The target is a HEPN domain-containing protein from Methylocystis, and the sequence shown may be a single domain of it.

Target sequence: MTYDELIELALERLHEAEALLNAGHWSGAYYLCGYSVELILKAHIAKQFRAFEIPDKNIVNAVWTHKLDKLLELAELGPDLEGRFKAAPQLQANWNTALGWNEGSRYRKIDETEARSLIEALSDPGNGVFAWIQSKL

The starting design is a helical minibinder of 66 residues: MSPKLRRTVRKVLEIAKELLEHRPNPAIKELVERLEEAERRGSSDDEIRAIVEELVDAIIAELLDQ

This is the structural model for those sequences.
Amino acid sequence: MTYDELIELALERLHEAEALLNAGHWSGAYYLCGYSVELILKAHIAKQFRAFEIPDKNIVNAVWTHKLDKLLELAELGPDLEGRFKAAPQLQANWNTALGWNEGSRYRKIDETEARSLIEALSDPGNGVFAWIQSKL
Amino acid sequence: MSPKLRRTVRKVLEIAKELLEHRPNPAIKELVERLEEAERRGSSDDEIRAIVEELVDAIIAELLDQ
């Protein structure tokens, strides 16, 4: 799987999450929305491998945690994102919202407010987490 | 072998072997064996690089497609 294919999957998951939100399927929307961020971060990692920029073997356990902060670190985007926070406090707030997501969310009942908050944190024009991560590819 | 390719080979093999510790993957196992054999027999950098590219594809599929 190429990093371009991971990008396309990530975009598709995000658009599906928006459709599920509008249809009242909030837990599904929340799960797919957070998964879209995981996929766009994985696209960064796949790009590194294809460039022969190979990480240490601890990547195996770290990727399988499905934690967005770990994936951001593996994608080598942590300092770049943190460096934006002073000039873009809304991006910081949106990232903090995204960090509440993990794979375990499939076992939680998610209401409309929480699902909408996550989708808006990722899709915020100018300060959305998803677009910011994609722009670094 | 160039020093950069040698480092790449070491890191790719470490990741591949860690994946095999978690679960069987015949494609990864075969590619690890091919890469180690190519190293032992002193294969060209081009041959080693080609095997590394195949192993990277298999690693991406195992590691990131989940």

The site combines helical residues of the target, including K42, A46, F49, R50, K57, I59, V60, V63 and W64, with loop residues such as F52, I54 and H66. The binder meets it with its first and third helices. All structures and binding effects described here are computed, and none has been measured. Each step applies mutations to the current lead, the best design so far, and is compared with it. Mutated residues always belong to the binder.

Step 1 makes H22->E, E53->Y and Q66->N. H22 hydrogen-bonds to target N61 and rests on target W64, E53 lies against target F52, and Q66 only grazes the target. The variant is predicted to bind much more weakly. N66 gains a hydrogen bond to target K42, but E22 makes none to target N61, and binder L63 loses its backbone bond to target W64. Those losses may contribute, though the mutations cannot be separated.

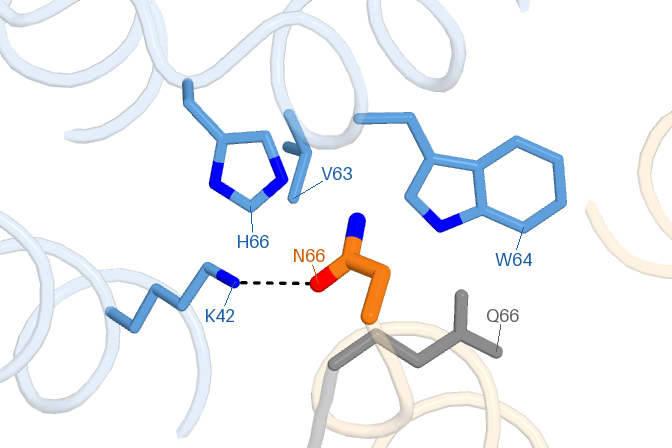
Q66->N beside target K42, V63, W64 and H66, with the old side chain in gray, the new one in orange and target residues in blue. Here and below, any dashes link polar atoms that lie close in one sampled model; the text goes by what most predictions agree on, which may be fewer bonds.

Step 2 tries E14->D, I15->V and Q66->H. E14 leans on target K57, I15 on target F49, P55, K57 and I59, and Q66 has only glancing contacts. Predicted affinity is about the same, so the starting design stays the current lead. D14 still reaches target K57, V15 gives up only target P55, and H66 hardly engages. The shorter side chains seem to preserve most of the useful packing.

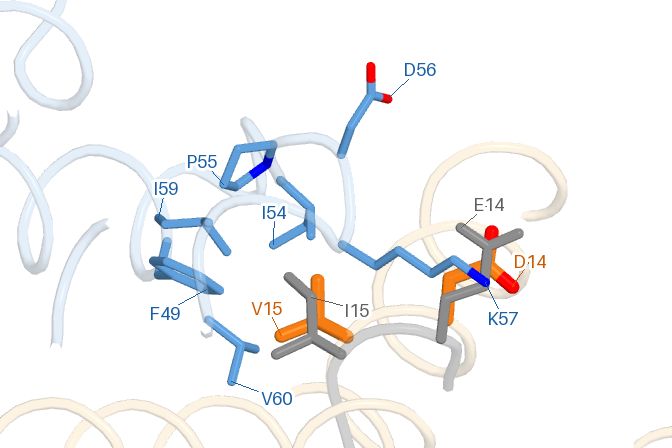
I15->V and E14->D near target F49, P55, K57 and I59.

Step 3 combines V12->I, L19->W and L63->V. V12 touches target I54, and L19 touches target V60 and W64. L63 sits among target F49, I59, V60 and V63, with a backbone hydrogen bond to target W64. The score is essentially unchanged, and nothing is kept. I12 adds target F49 and W19 adds target V63, while the smaller valine at 63 loses target F49 and V60 and bonds to target K42 through its backbone. Gains and losses may cancel.

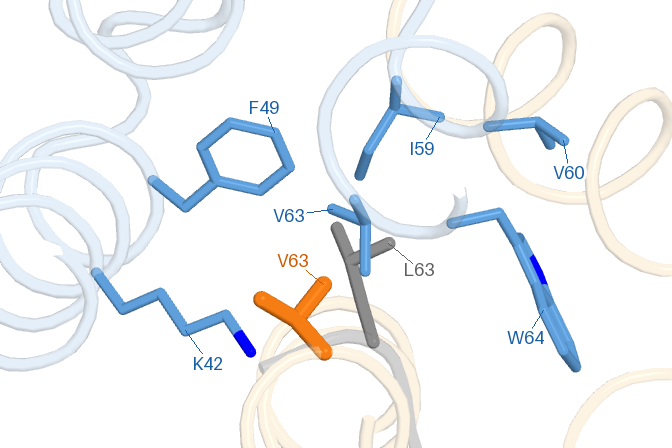
L63->V with target K42, F49, I59, V60, V63 and W64.

Step 4 makes L19->I and L63->F, replacing the leucine on target V60 and W64 and the leucine among target F49, I59, V60 and V63. The design is predicted to bind more tightly and becomes the current lead. F63 keeps those hydrophobic partners, and its backbone now bonds to target K42. I19 stays on target V60, and binder R23 reaches target W64. An aromatic ring plausibly fills this nonpolar patch better than leucine, although I19 may share the credit.

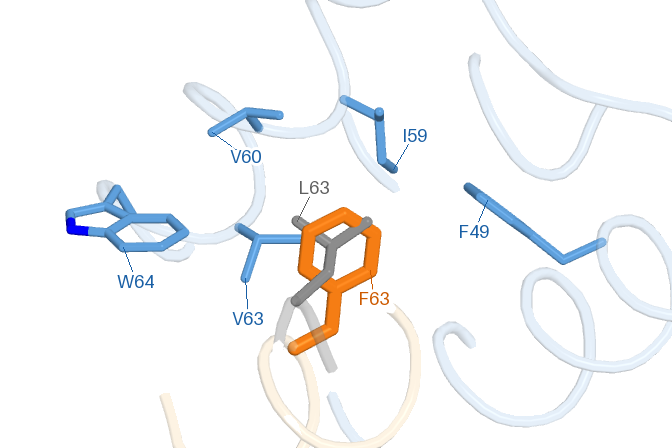
L63->F among target F49, I59, V60, V63 and W64.

Step 5 introduces I15->V, H22->R and I60->L. I15 contacts target F49, P55, K57 and I59, H22 now touches only target W64, and I60 lies against target A46, F49 and R50. The result is a predicted gain, and all three mutations join the current lead. R22 spreads across target V60, N61 and W64, L60 keeps the same partners, and V15 gives up target P55. Binder T8 and Q66 gain hydrogen bonds to target F52 and H66, respectively. Arginine's reach is a plausible benefit, but it is not tested alone.

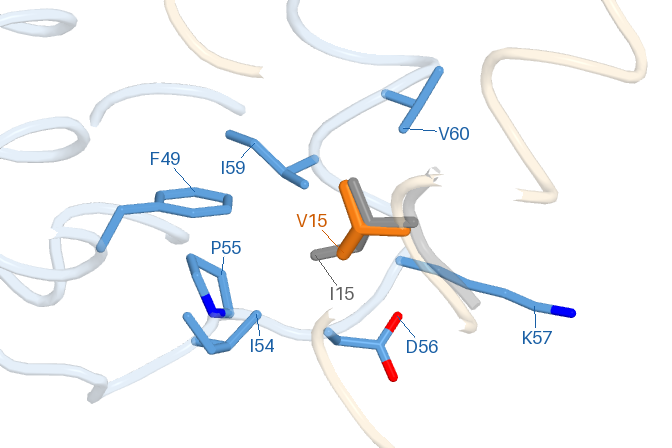
I15->V near target F49, P55, K57 and I59.

Step 6 makes T8->V, E53->Y and Q66->N. T8 and E53 both touch target F52, and T8 also hydrogen-bonds to its backbone. Q66 rests on target V63 and W64, with a backbone bond to target H66. Predicted affinity is far lower. V8 and Y53 still touch target F52, but valine has no hydroxyl for the hydrogen bond, and N66 retains only target W64. Losing polar anchors at both ends of the site could explain part of the drop.

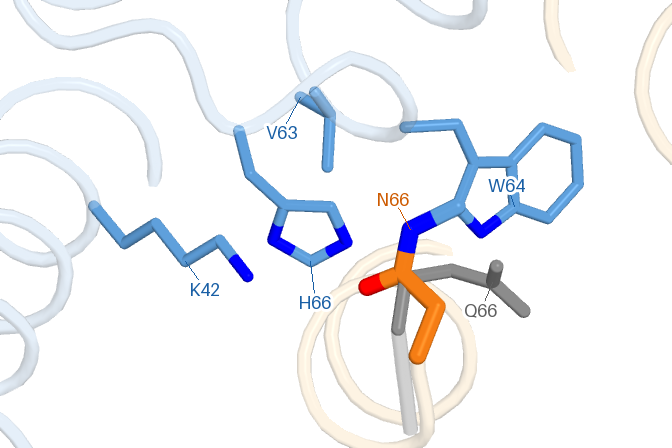
Q66->N near target K42, V63, W64 and H66.

Step 7 tries E14->D, R49->E and Q66->N. E14 contacts target K57, R49 contacts target F52, and Q66 holds target V63, W64 and H66. The variant is inferior by the score. D14 and E49 keep their partners, whereas N66 merely brushes the target. Asparagine may be too short to hold this edge, and the charge reversal at 49 may also cost something.

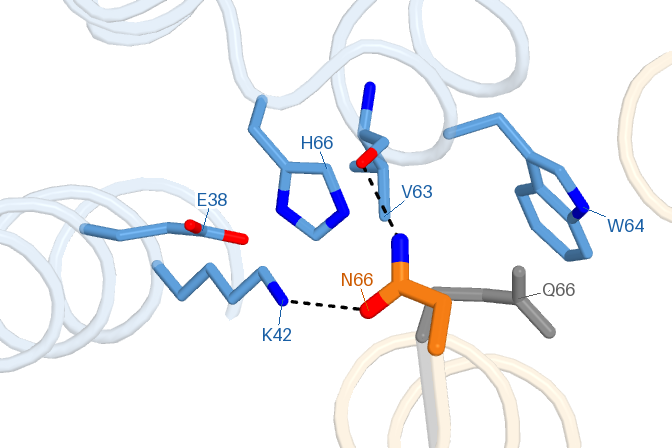
Q66->N with target E38, K42, V63, W64 and H66.

Step 8 combines L31->N, R49->E and E53->Y. L31, in the second helix, has no stable target contact, while R49 and E53 lie against target F52. The predicted loss is large. Both replacements still touch target F52, and Y53 also meets target R50, but binder Q66 loses its bond to target H66. Tyrosine removes a negative charge near target R50, which may matter, and a polar residue at 31 might unsettle the binder's own fold.

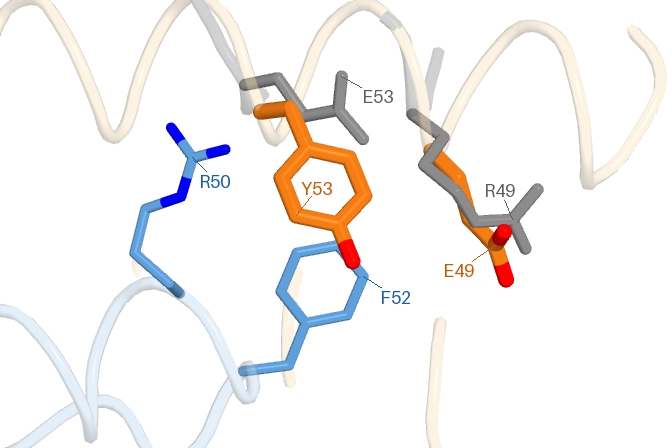
E53->Y and R49->E beside target R50 and F52.

Step 9 makes K11->S, E14->D and F63->W. K11 rests on target I54, E14 on target K57, and F63 on the patch around target I59 and V63. The variant is far inferior by the score. The prediction cannot place the binder with confidence, so there are no new contacts to interpret. Tryptophan may be too bulky, or serine too short to reach target I54.

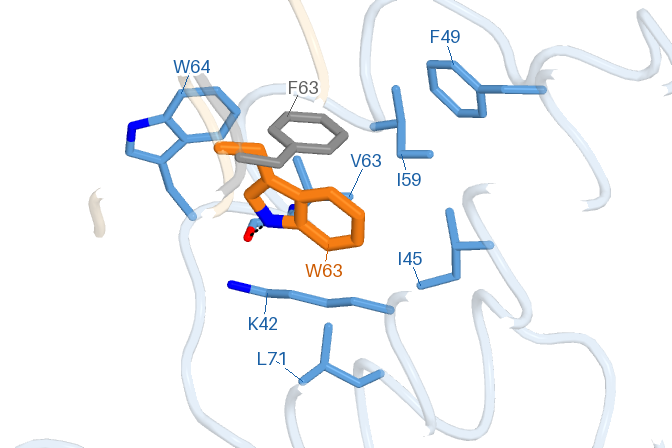
F63->W near target K42, I45, F49, I59, V63 and W64.

Step 10 pairs T8->V with E53->Y. Both original residues touch target F52, with T8 also bonding to its backbone. This design is predicted to bind much more weakly. V8 packs there without the hydrogen bond, Y53 meets target R50 and F52, and binder V15, R22 and Q66 each lose some contact. The large loss of step 6 therefore does not require Q66->N, and changes beside target F52 appear to disturb the wider interface.

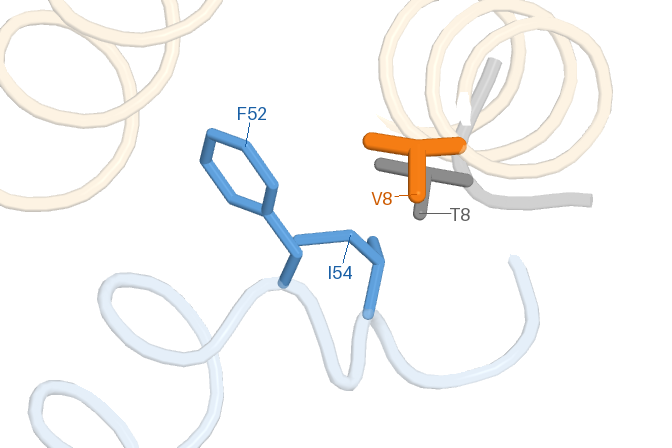
T8->V beside target F52 and I54.

Step 11 introduces T8->L, V52->M and L60->F. T8 bonds to the backbone of target F52, V52 touches its side chain, and L60 sits against target A46, F49 and R50. Predicted affinity falls sharply. L8 loses the hydrogen bond, and M52 finds no consistent partner. F60 extends to target M1 and T2, while the binder's first helix loses contacts with target K57 and V60. The added bulk may tilt the binder away from that side.

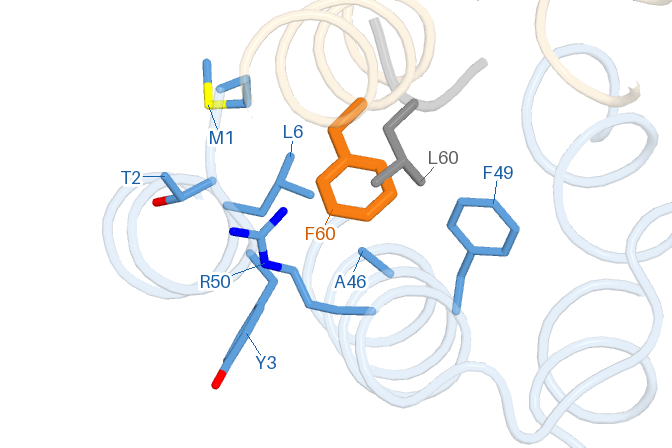
L60->F near target M1, T2, A46, F49 and R50.

Step 12 makes I59->M and E62->Y. Binder I59 touches target F49, and E62 touches target W64. A large predicted loss follows. M59 still meets target F49, but Y62 only skims the target. Binder V15 loses target F49 and I59, and binder T8 loses its hydrogen bond. These third-helix mutations may shift the seating of the first helix.

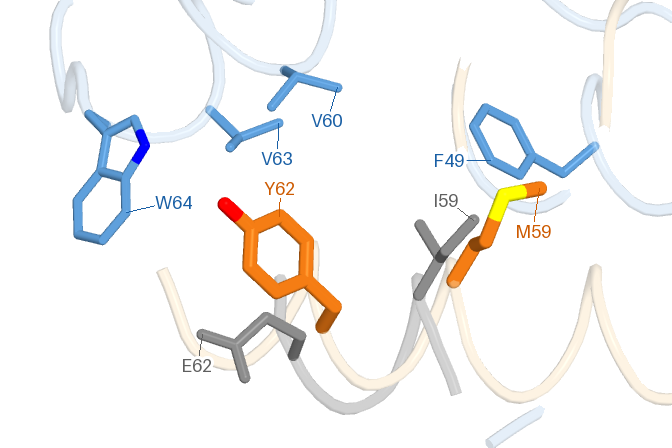
E62->Y and I59->M near target F49, V60, V63 and W64.

Step 13 tries E53->R, V56->I and Q66->H. E53 lies on target F52, V56 on target F49, and Q66 against target V63, W64 and H66. The variant is predicted to bind far more weakly. R53 brings a positive charge close to target R50, so repulsion is a likely contributor. I56 adds contact with target F52, while the new histidine keeps only target W64.

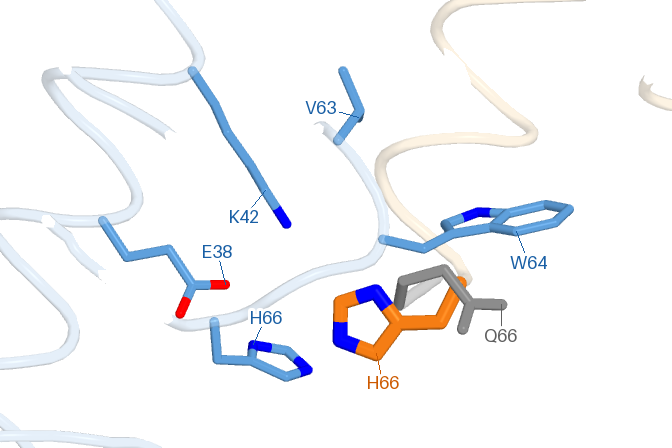
Q66->H with target E38, K42, V63, W64 and H66.

Step 14 pairs F63->L with Q66->N. F63 covers target F49, I59, V60 and V63 and bonds to target K42, while Q66 contacts target V63, W64 and H66. Predicted affinity is lower. L63 loses target V63 and the backbone bond, and N66 makes only fleeting contact. Shortening both side chains probably loosens the binder's C-terminal end.

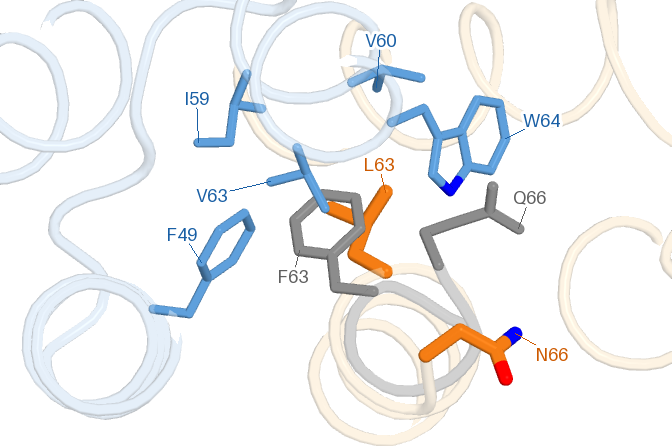
F63->L and Q66->N near target F49, I59, V60, V63 and W64.

Step 15 makes S43->L and F63->L. S43 is a loop residue with no lasting target contact, and F63 occupies the hydrophobic patch. The design is inferior by the score. L43 also stays off the target, while L63 loses target I59 and the bond to target K42. With the other mutation outside the interface, this is the clearest suggestion that phenylalanine suits position 63 better than leucine.

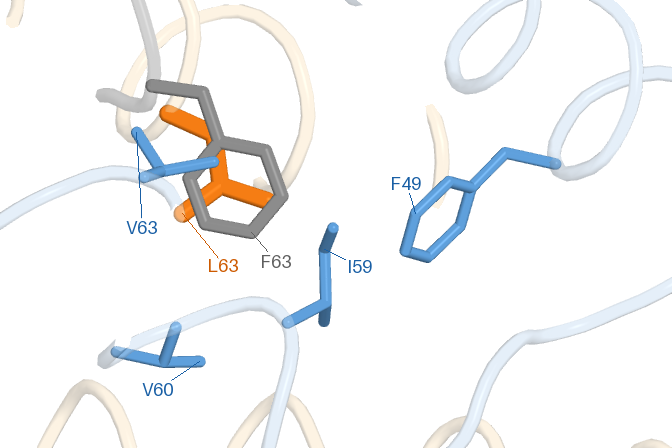
F63->L among target F49, I59, V60 and V63.

Step 16 combines E14->P, E53->F and F63->L. E14 touches target K57, E53 touches target F52, and F63 spans target F49, I59, V60 and V63. The outcome is a predicted loss. P14 still reaches target K57, F53 scarcely meets target F52, and L63 contacts only target V60 and W64. Poorer packing at 63 is a likely factor, and proline may strain the helix. The contacts do not explain why this loss is smaller than those of the variants with tyrosine at 53.

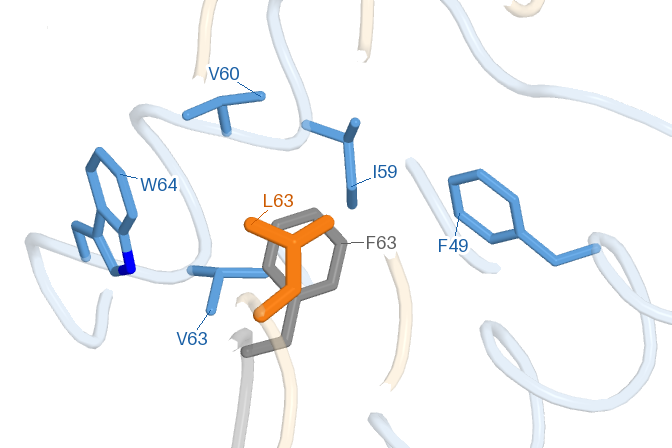
F63->L with target F49, I59, V60, V63 and W64.

Step 17 makes E53->Y and Q66->N. E53 rests on target F52, and Q66 on target V63 and W64, with its backbone bonded to target H66. Predicted affinity is much lower. Y53 stays on target F52, N66 keeps only target W64, and binder T8 and V15 lose contacts. Every variant carrying E53->Y shows a large predicted loss, whereas Q66->N without it accompanies smaller ones. That points to the tyrosine as the main cause, although it never appears alone.

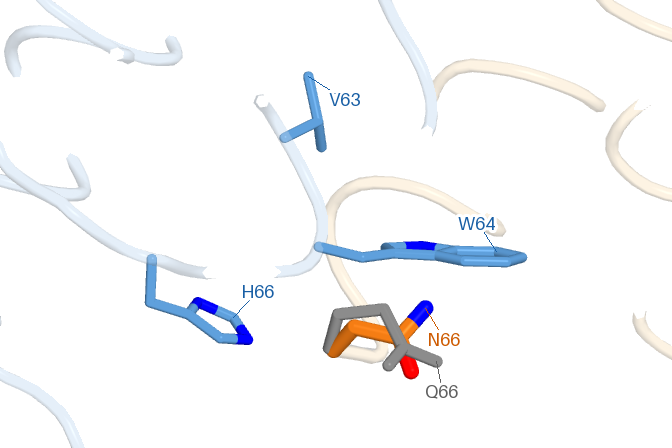
Q66->N near target V63, W64 and H66.

The best design overall is the lead from step 5, carrying I15->V, L19->I, H22->R, I60->L and L63->F. It is predicted to bind much more tightly than the starting design, and its interface is modelled with confidence.

Final sequence: MSPKLRRTVRKVLEVAKEILERRPNPAIKELVERLEEAERRGSSDDEIRAIVEELVDAILAEFLDQ

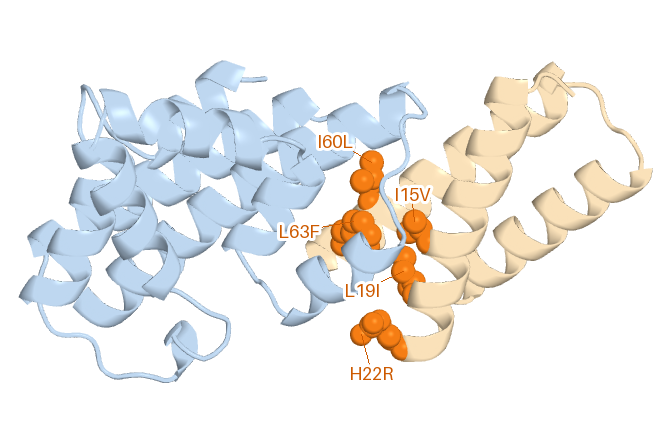
The whole final complex, with the target in pale blue, the binder in pale orange and side chains that differ from the start as orange spheres.

For this target, the predictions favor a closely fitted hydrophobic center. Binder F63 covers target F49, I59, V60 and V63, supported by medium-sized aliphatic residues at binder positions 15, 19, 56, 59 and 60. Around that center, they favor keeping binder T8 for its hydrogen bond to the backbone of target F52, E53 beside that same ring, and D57 for its salt bridge to target R50, though D57 is never varied. Toward target W64, the favored design uses long polar side chains, binder R22, E62 and Q66.

The predictions argue against aromatic or positive residues at binder position 53, nonpolar replacements for T8, asparagine at 66 and a return to leucine at 63. Extra bulk from phenylalanine at 60, tyrosine at 62 or tryptophan at 63 also accompanies large predicted losses. Because every step changes several residues, these preferences are inferences, best supported where a pattern recurs, as at positions 53 and 63.